How does a small protein hold on to a surface that is oily in some places and charged in others? It has to cover the leucines, isoleucines and alanines while giving the acidic side chains among them a polar partner or access to water. That is the problem posed by our target, a DUF7221 domain-containing protein from Cyanophyceae.

Here is the target sequence, which may be one domain of the protein: MVSVNRLLDRRSSFPINEWIMDSGAFTRITSRRGHLSAKKYASEIKRWKTNGKLLAAVTQDYMCEEVALLATGLSVADHQRLTIKRYDRLLDLIGGEVYLMPVVQGYEISEYLQHLESWGDRLSLNQWVGVGSICKRNYRPALVEAILIAIKTARPDLKLHGFGLKKTALANPLIWDLLYSADSQAHGLLPIGRRSGKKYYGANDPNKAIEYAQSLFPPTEHSIFYQNHGE

And here is the starting minibinder: MDEFEILEEAFDFALRFLKRNPERAAMVLEQRKKGAFEYLIRRIERHRSYYSPEGIELYRRLFRELFERLEEDVERE

Folding the sequences together gives this model.
């Protein structure tokens, strides 16, 4: 997954196969700069849509971790409403040119289900949907498991994408089985520079970000819930 | 709150969601007839080194109770 923040000043194509554009939401919200305008983000999505195979652009969501709530001074419910409002605006601007990924936001289990209810019929059958605000809970896999179980029990058709999950959480067999896809930010920090004698070029290389995400979960392959039923 | 209580809470909130959304409850019951949740339970059972016998039994009970309560609501319509 490649953040739009790293693409704003780039004018040339880059070598990549399948990839996902991230809105840079965590950085923008926690730094209090706010999201790019919906028009600007939509224009960036369209500008990059032919570079490699862009599978999805993630909506400009409002995460519900405490650091994000403190930065905005808003409630979980406010972040949930803003997430859907921003999705609707982006969907209108992008049309069908690139798949726009919805994000189910919350922190407590009940909040994820409240947001799922607010999403309502916007979420079509079998839609590919992100689960937000789980990246800080990698060392509590039972909590991530419970969140995913609640969502999948309520909407067993949804293909779930897990943001910022590490190998320790993904080693939980049910987290692995409940997710359709996942990504990690670990490669974006210092994956090549530390191995190559403190060069940090790999931390900002979008190709390395996509290679790491694809090495964990190719976005098209992990819907195991229905493989053995033949229906 | 321990792991069992967290899981019970997850199923309780999922049930409340489905009771407020009858079309979703109907879809869940249809997916059950297709074996979707039985496949998930079998996956949990195959990971006995990860899940305790008490944890496996809790998952079985919570799915069973969920579907029983959903079926009761459908019959009342």
């Amino acid at each position: 997954m490649v953040s739009v923040n790293r693409l704003l000043d780039r004018r040339s194509s880059f070598p990549i196969n399948e990839w996902i554009m991230d809105s840079g939401a965590f950085t923008r919200i926690t730094s209090r700069r706010g999201h790019l305008s919906a028009k600007k983000y939509a224009s960036e999505i369209k500008r990059w849509k032919t570079n490699g195979k862009l599978l999805a652009a993630v909506t400009q969501d409002y995460m519900c971790e405490e650091v994000a709530l403190l930065a905005t001074g808003l409630s979980v419910a406010d972040h949930q409403r803003l997430t859907i409002k921003r999705y609707d605006r982006l969907l209108d601007l992008i049309g069908g040119e690139v798949y726009l990924m919805p994000v189910v936001q919350g922190y407590e289990i009940s909040e994820y289900l409240q947001h799922l209810e607010s999403w309502g019929d916007r979420l079509s059958l079998n839609q590919w949907v992100g689960v937000g605000s789980i990246c800080k809970r990698n060392y509590r896999p039972a909590l991530v498991e419970a969140i995913l179980i609640a969502i999948k029990t309520a909407r067993p058709d949804l293909k779930l994408h897990g943001f910022g999950l590490k190998k320790t959480a993904l080693a939980n067999p049910l987290i692995w089985d409940l997710l359709y896809s996942a990504d990690s930010q670990a490669h974006g920090l210092l994956p090549i520079g530390r191995r190559s004698g403190k060069k940090y070029y790999g931390a900002n290389d979008p190709n390395k970000a996509i290679e790491y995400a694809q090495s964990l979960f190719p976005p098209t392959e992990h819907s195991i819930f229905y493989q053995n039923h033949g229906e | 709150m321990d792991e069992f209580e967290i899981l019970e809470e997850a199923f309780d909130f999922a049930l409340r969601f489905l009771k407020r959304n009858p079309e979703r409850a109907a879809m869940v019951l249809e997916q059950r007839k297709k074996g979707a949740f039985e496949y998930l339970i079998r996956r949990i059972e195959r990971h006995r080194s990860y899940y305790s016998p008490e944890g496996i039994e809790l998952y079985r009970r919570l799915f069973r109770e969920l579907f029983e309560r959903l079926e009761e609501d459908v019959e009342r319509e």

The structures, and every verdict on binding, are computed rather than measured. The binder has 77 residues, so any residue numbered above 100 belongs to the target.

At the outset, binder helix 1 lies across the target's I109, A146, I149 and A154. Helix 2 meets the loop around P156, helix 3 covers L174 and L178, and tyrosines from the following loop and helix 4 reach E145. Each trial makes substitutions in the running best, beginning with this design.

Trial 1 changes A to V at position 10, F to Y at position 13 and Y to K at position 39. Predicted affinity falls sharply. In helix 1, valine keeps alanine's contacts with I109 and A146 and adds I149 and A150, while Y13 trades I109 for L113. In helix 3, lysine loses the tyrosine's contacts with N228 and H229. A branched side chain may crowd position 10, but we cannot separate the three effects.

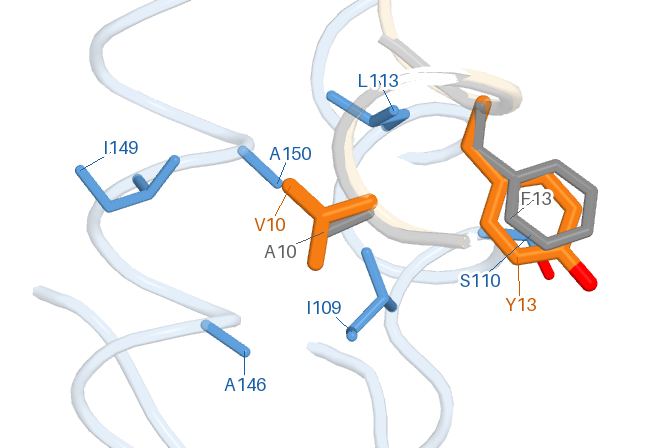
A to V at position 10 and F to Y at position 13 near I109, L113 and A146, with the old binder laid onto the new pose; old side chains are gray, new ones orange and target residues blue. Here and below, any dashes link polar atoms that lie close in one sampled model; the text follows the consensus of the predictions, so the two can differ.

Trial 2 changes E to M at position 3 and A to W at position 10, and comes out far behind in the prediction. E3 rested against A142, and A10 against I109 and A146; now the binder cannot be placed reliably. An indole is plausibly too large for a space that suited a methyl group.

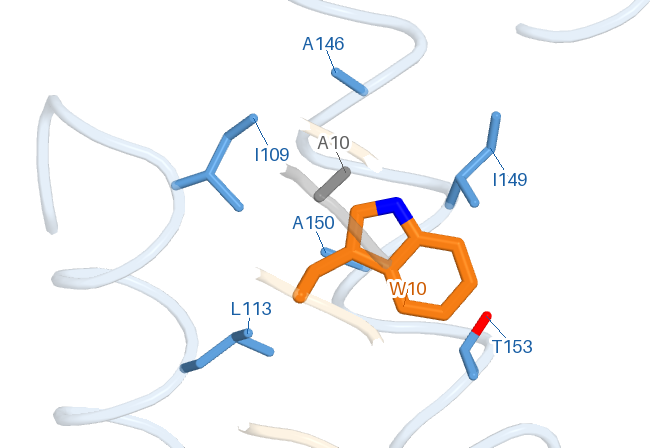
A to W at position 10, among target residues I109, A146 and A150.

Trial 3 combines A to G at position 10, Y to R at position 39 and Y to L at position 59. It is predicted to impair binding severely. Glycine only grazes the target, arginine finds no lasting partner, and leucine in helix 4 gives up the hydrogen bond to E145 and most contact with I149 and L174. Any of these losses could matter.

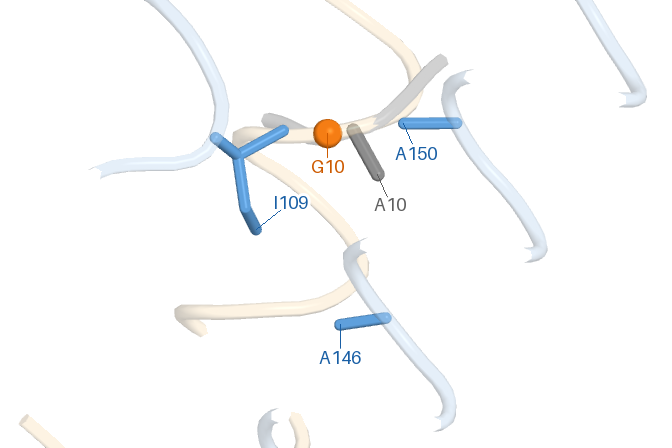
A to G at position 10, beside I109, A146 and A150.

In trial 4, with Q to S at position 31 and F to Q at position 63, predicted affinity falls. The shorter serine in helix 2 scarcely reaches P156, and position 63 in helix 4 loses its light touch on T153. The binder shifts, and both Y51 and Y59 lose their hydrogen bonds to E145, which may be the real cost.

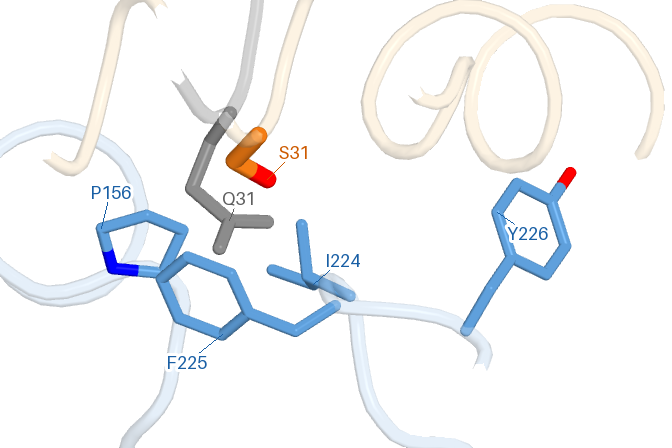
Q to S at position 31, with the target's P156 and F225.

Trial 5, L to N at position 18 and G to F at position 35, lands far behind in the prediction. L18 in helix 1 lay against A154, while G35, in a loop, had no regular partner. No dependable binding mode emerges. Asparagine may spoil a nonpolar contact, or the loop may need glycine's flexibility.

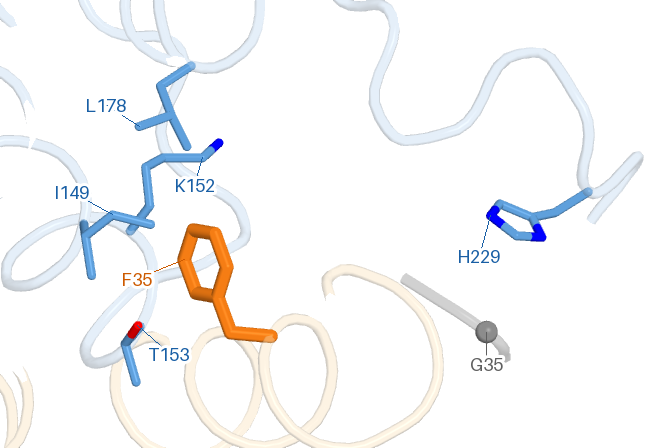
G to F at position 35, laid onto the earlier pose near K152, T153 and L178.

Trial 6 changes A to L at position 10, A to G at position 14 and L to P at position 18. Predicted affinity falls steeply. These helix 1 residues met I109, A146, T153 and A154, and the variant's placement is uncertain. Glycine and proline both tend to destabilize helices, so the binding face itself may be disrupted.

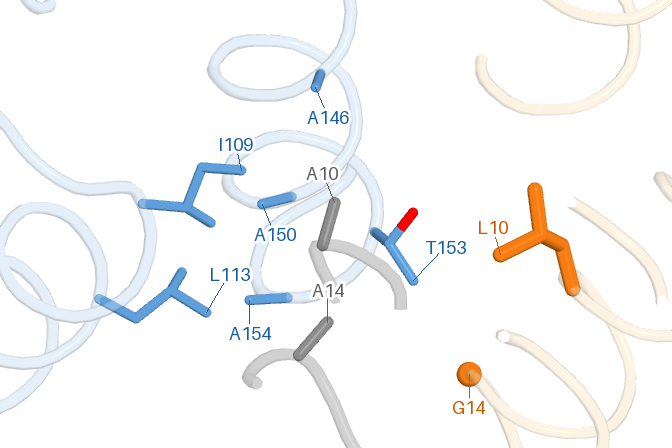
A to L at position 10 and A to G at position 14, laid onto the earlier pose by I109, A146 and T153.

Trial 7 brings E to P at position 9, A to Y at position 10 and K to E at position 34, which together are predicted to impair binding greatly. E9 only brushed I109, and K34 in helix 2 had no stable contact. With no trustworthy structure, we can only suspect proline within helix 1, or a large ring where alanine faced A146.

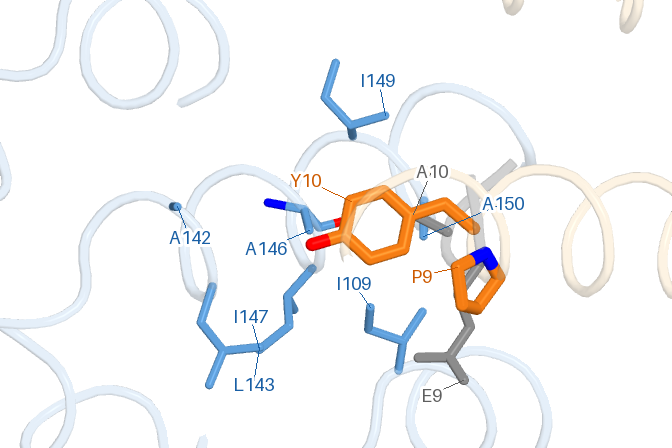
E to P at position 9 and A to Y at position 10, laid onto the earlier pose near I109 and A146.

Trial 8 changes D to T at position 2 and I to A at position 44. Predicted affinity rises. Position 2 has no persistent target contact either way. In helix 3, alanine hardly reaches L174, which isoleucine covered, but R43 now settles against P173 and L174, and Y51 against L174, although Y50 loses its hydrogen bond to N172. Perhaps the smaller side chain lets its neighbors approach, though neither substitution is tested alone. Both are carried forward in the new running best.

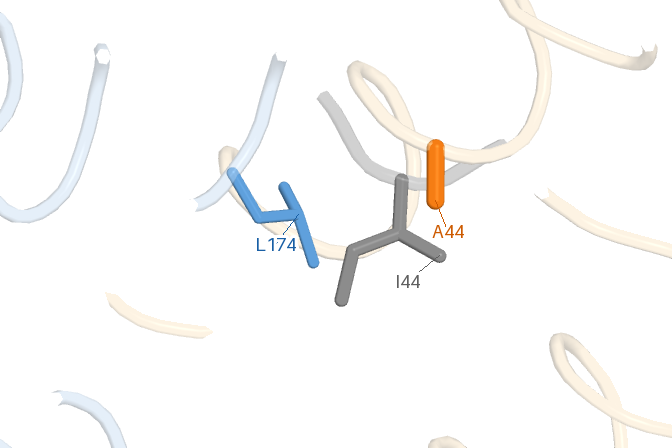
I to A at position 44, beside the target's L174.

With F to E at position 11, R to F at position 24 and Y to F at position 59, trial 9 comes out far behind in the prediction. Its placement is unresolved, but the old contacts suggest reasons. A charge replaces the ring against I149, helix 2 loses the arginine that paired with D121, and position 59 loses the hydroxyl that bonded to E145.

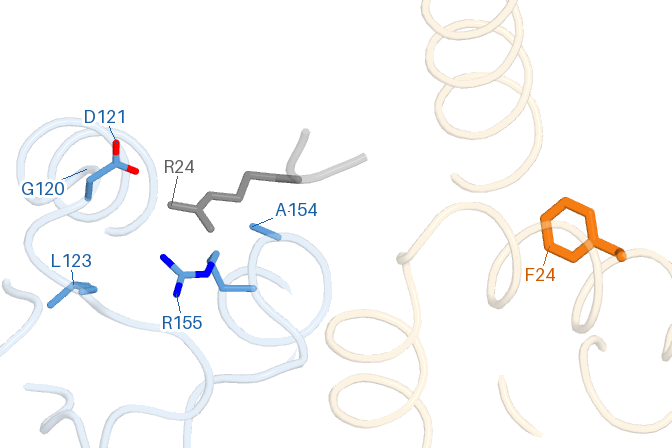
R to F at position 24, laid onto the earlier pose near D121 and R155.

Trial 10 changes M to W at position 1 and I to W at position 6, leaving predicted affinity about the same. The first residue still has no settled contact. In helix 1, tryptophan lies against A142 and L143, which isoleucine only skimmed. The added contact brings no evident benefit, and neither substitution is kept.

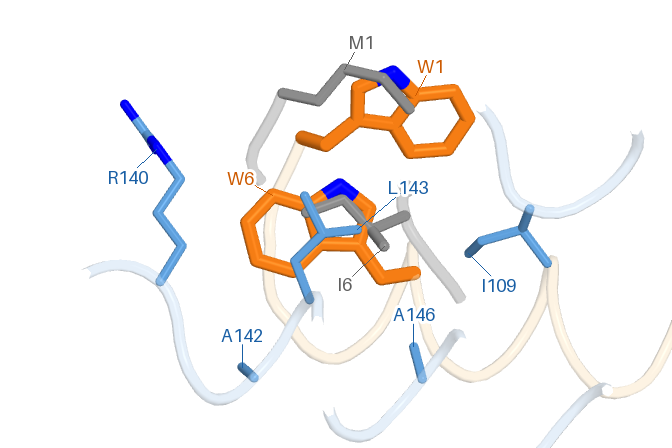
M to W at position 1 and I to W at position 6, with R140, A142 and L143.

Trial 11 pairs L to I at position 40 with Y to W at position 59, and predicted affinity falls a long way. L40 covered L174 and L178, while Y59 joined E145 to the nonpolar I149 and L174. No convincing complex results. Tryptophan may not reproduce tyrosine's hydrogen-bond geometry, and isoleucine's branching near the backbone may fit helix 3 poorly.

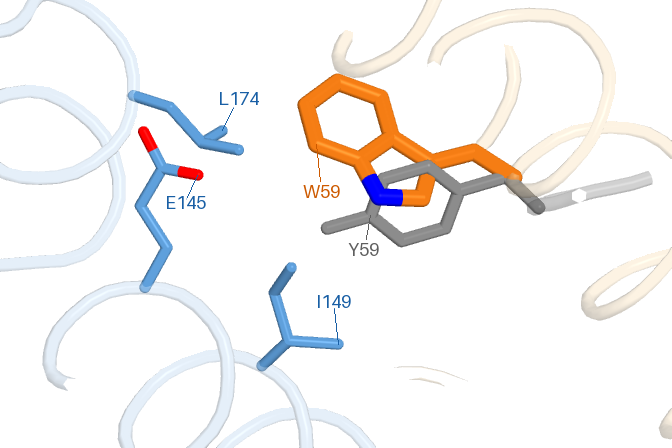
Y to W at position 59, among E145, I149 and L174.

Trial 12, A to K at position 44 and Y to T at position 51, is predicted to impair binding heavily. In the running best, the loop residue Y51 lies over P173 and hydrogen-bonds to E145, N172 and the backbone of L174. The variant cannot be positioned with confidence. Threonine is probably too short to do that work, and lysine would bring charge close to L174.

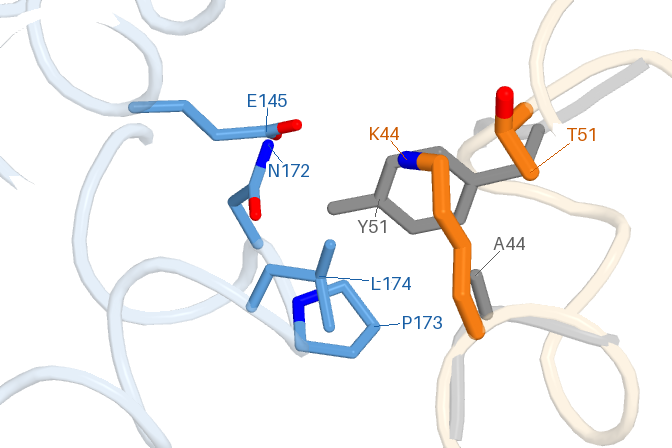
A to K at position 44 and Y to T at position 51, laid onto the earlier pose by E145, N172, P173 and L174.

Trial 13 combines Y to H at position 39, H to N at position 47 and F to Y at position 63. It comes out ahead in the prediction. Where Y39 had come to rest against D177, histidine forms a hydrogen bond to it. The new hydroxyl at position 63 turns a glancing contact with T153 into a hydrogen bond, and loop residue 47 stays against P173. Better polar pairing is a reasonable explanation, though no single substitution can take the credit. All three join the running best.

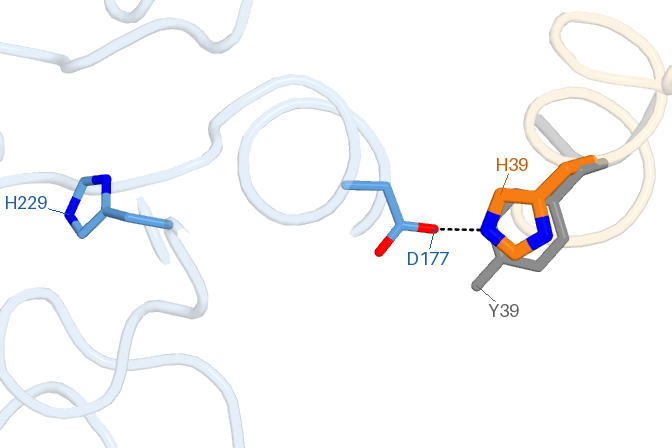
Y to H at position 39, with the target's D177 and H229.

Trial 14 changes R to Y at position 24 and A to W at position 44, and predicted affinity falls. Tyrosine exchanges the salt bridge with D121 for a hydrogen bond to R155. Tryptophan touches L174 and bonds to D177, but L40 and R43 both lose L174, and R43 also loses P173. Bulk at position 44 may displace useful neighbors, which would fit trial 8.

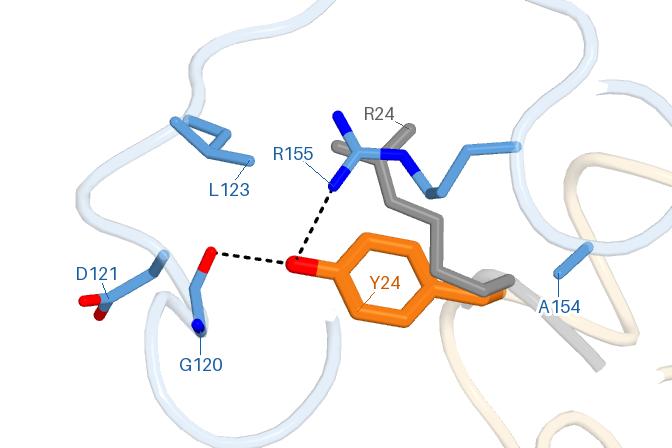
R to Y at position 24, near D121 and R155.

Trial 15 makes A to W at position 10 and H to Y at position 39, and finishes far behind in the prediction. Tryptophan leaves alanine's site at I109, A146 and A150 for a patch including K152, P156 and L178. Position 39 moves from D177 to E117, G120 and R155, and E3, F11 and A14 lose their usual partners. The binder seems to relocate because the indole does not fit.

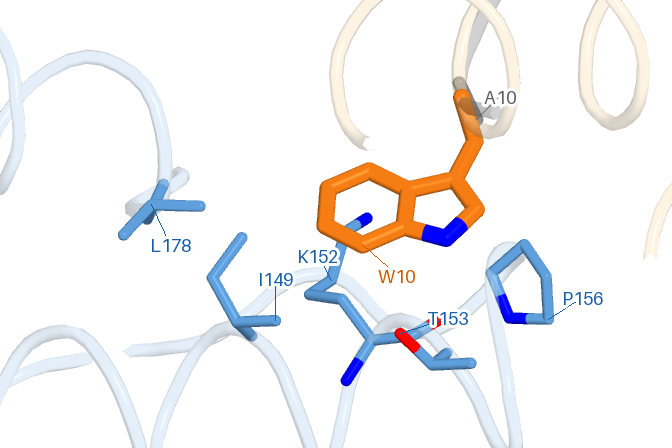
A to W at position 10 near I149, T153 and P156, with the old binder laid onto the new pose.

In trial 16, L to M at position 40 and R to H at position 43 are predicted to impair binding. Methionine keeps L174 and L178 and adds I149. Histidine retains P173 but loses L174, and offers D177 a hydrogen bond in place of a salt bridge. Giving up arginine's charge and reach may outweigh the added contact.

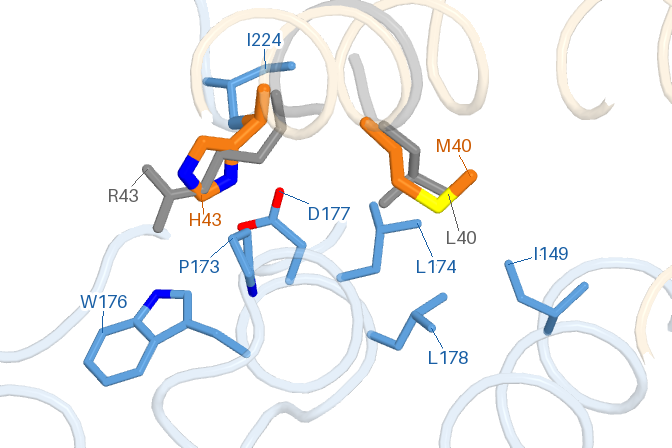
L to M at position 40 and R to H at position 43 near L174, D177 and L178, with the old binder laid onto the new pose.

Trial 17 changes R to W at position 24 and N to H at position 47, and comes out roughly level in the prediction. Tryptophan stays against R155, removing both the salt bridge to D121 and a close approach of positive charges, effects that may offset each other. Histidine meets P173 as asparagine did. The running best is unchanged.

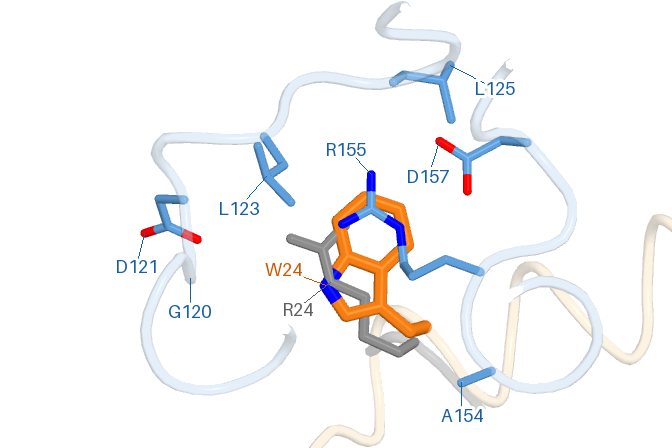
R to W at position 24, with D121, R155 and D157.

The best design overall is therefore the one from trial 13, which is predicted to bind better than the start. It carries D to T at position 2, Y to H at position 39, I to A at position 44, H to N at position 47 and F to Y at position 63.

Its sequence is: MTEFEILEEAFDFALRFLKRNPERAAMVLEQRKKGAFEHLIRRAERNRSYYSPEGIELYRRLYRELFERLEEDVERE

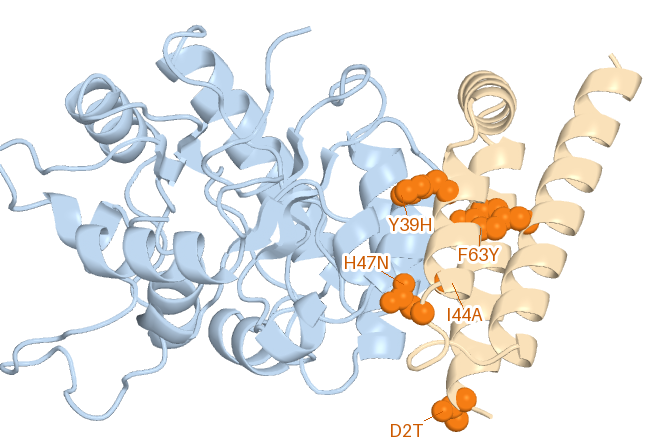
The final complex, with the target pale blue, the binder pale orange and the side chains that differ from the start as orange spheres.

So what does this target want? Every trial changed several residues, so these lessons are inferences. Along binder helix 1, the predictions favor a nonpolar face, with F11, F13, F17 and L18 surrounding the small A10 and A14. Every design that replaced A10, whether with something larger or smaller, fell far behind.

Around the target's L174 and D177, they favor leucine at position 40, a long positive side chain at 43, a small one at 44 and a hydrogen-bonding partner such as histidine at 39. They favor tyrosines at 51 and 59, whose rings cover nonpolar surface while their hydroxyls reach E145, and another at 63 for T153. Positions 1, 6 and 47 look more tolerant, and the evidence at 24 is mixed.

The predictions argue against bulk at positions 10 and 44, glycine or proline within helix 1, polar replacements on its oily face, and giving up the partners of E145 and D177. They favor a binder that sits close to the nonpolar surface and pairs with the polar groups around it.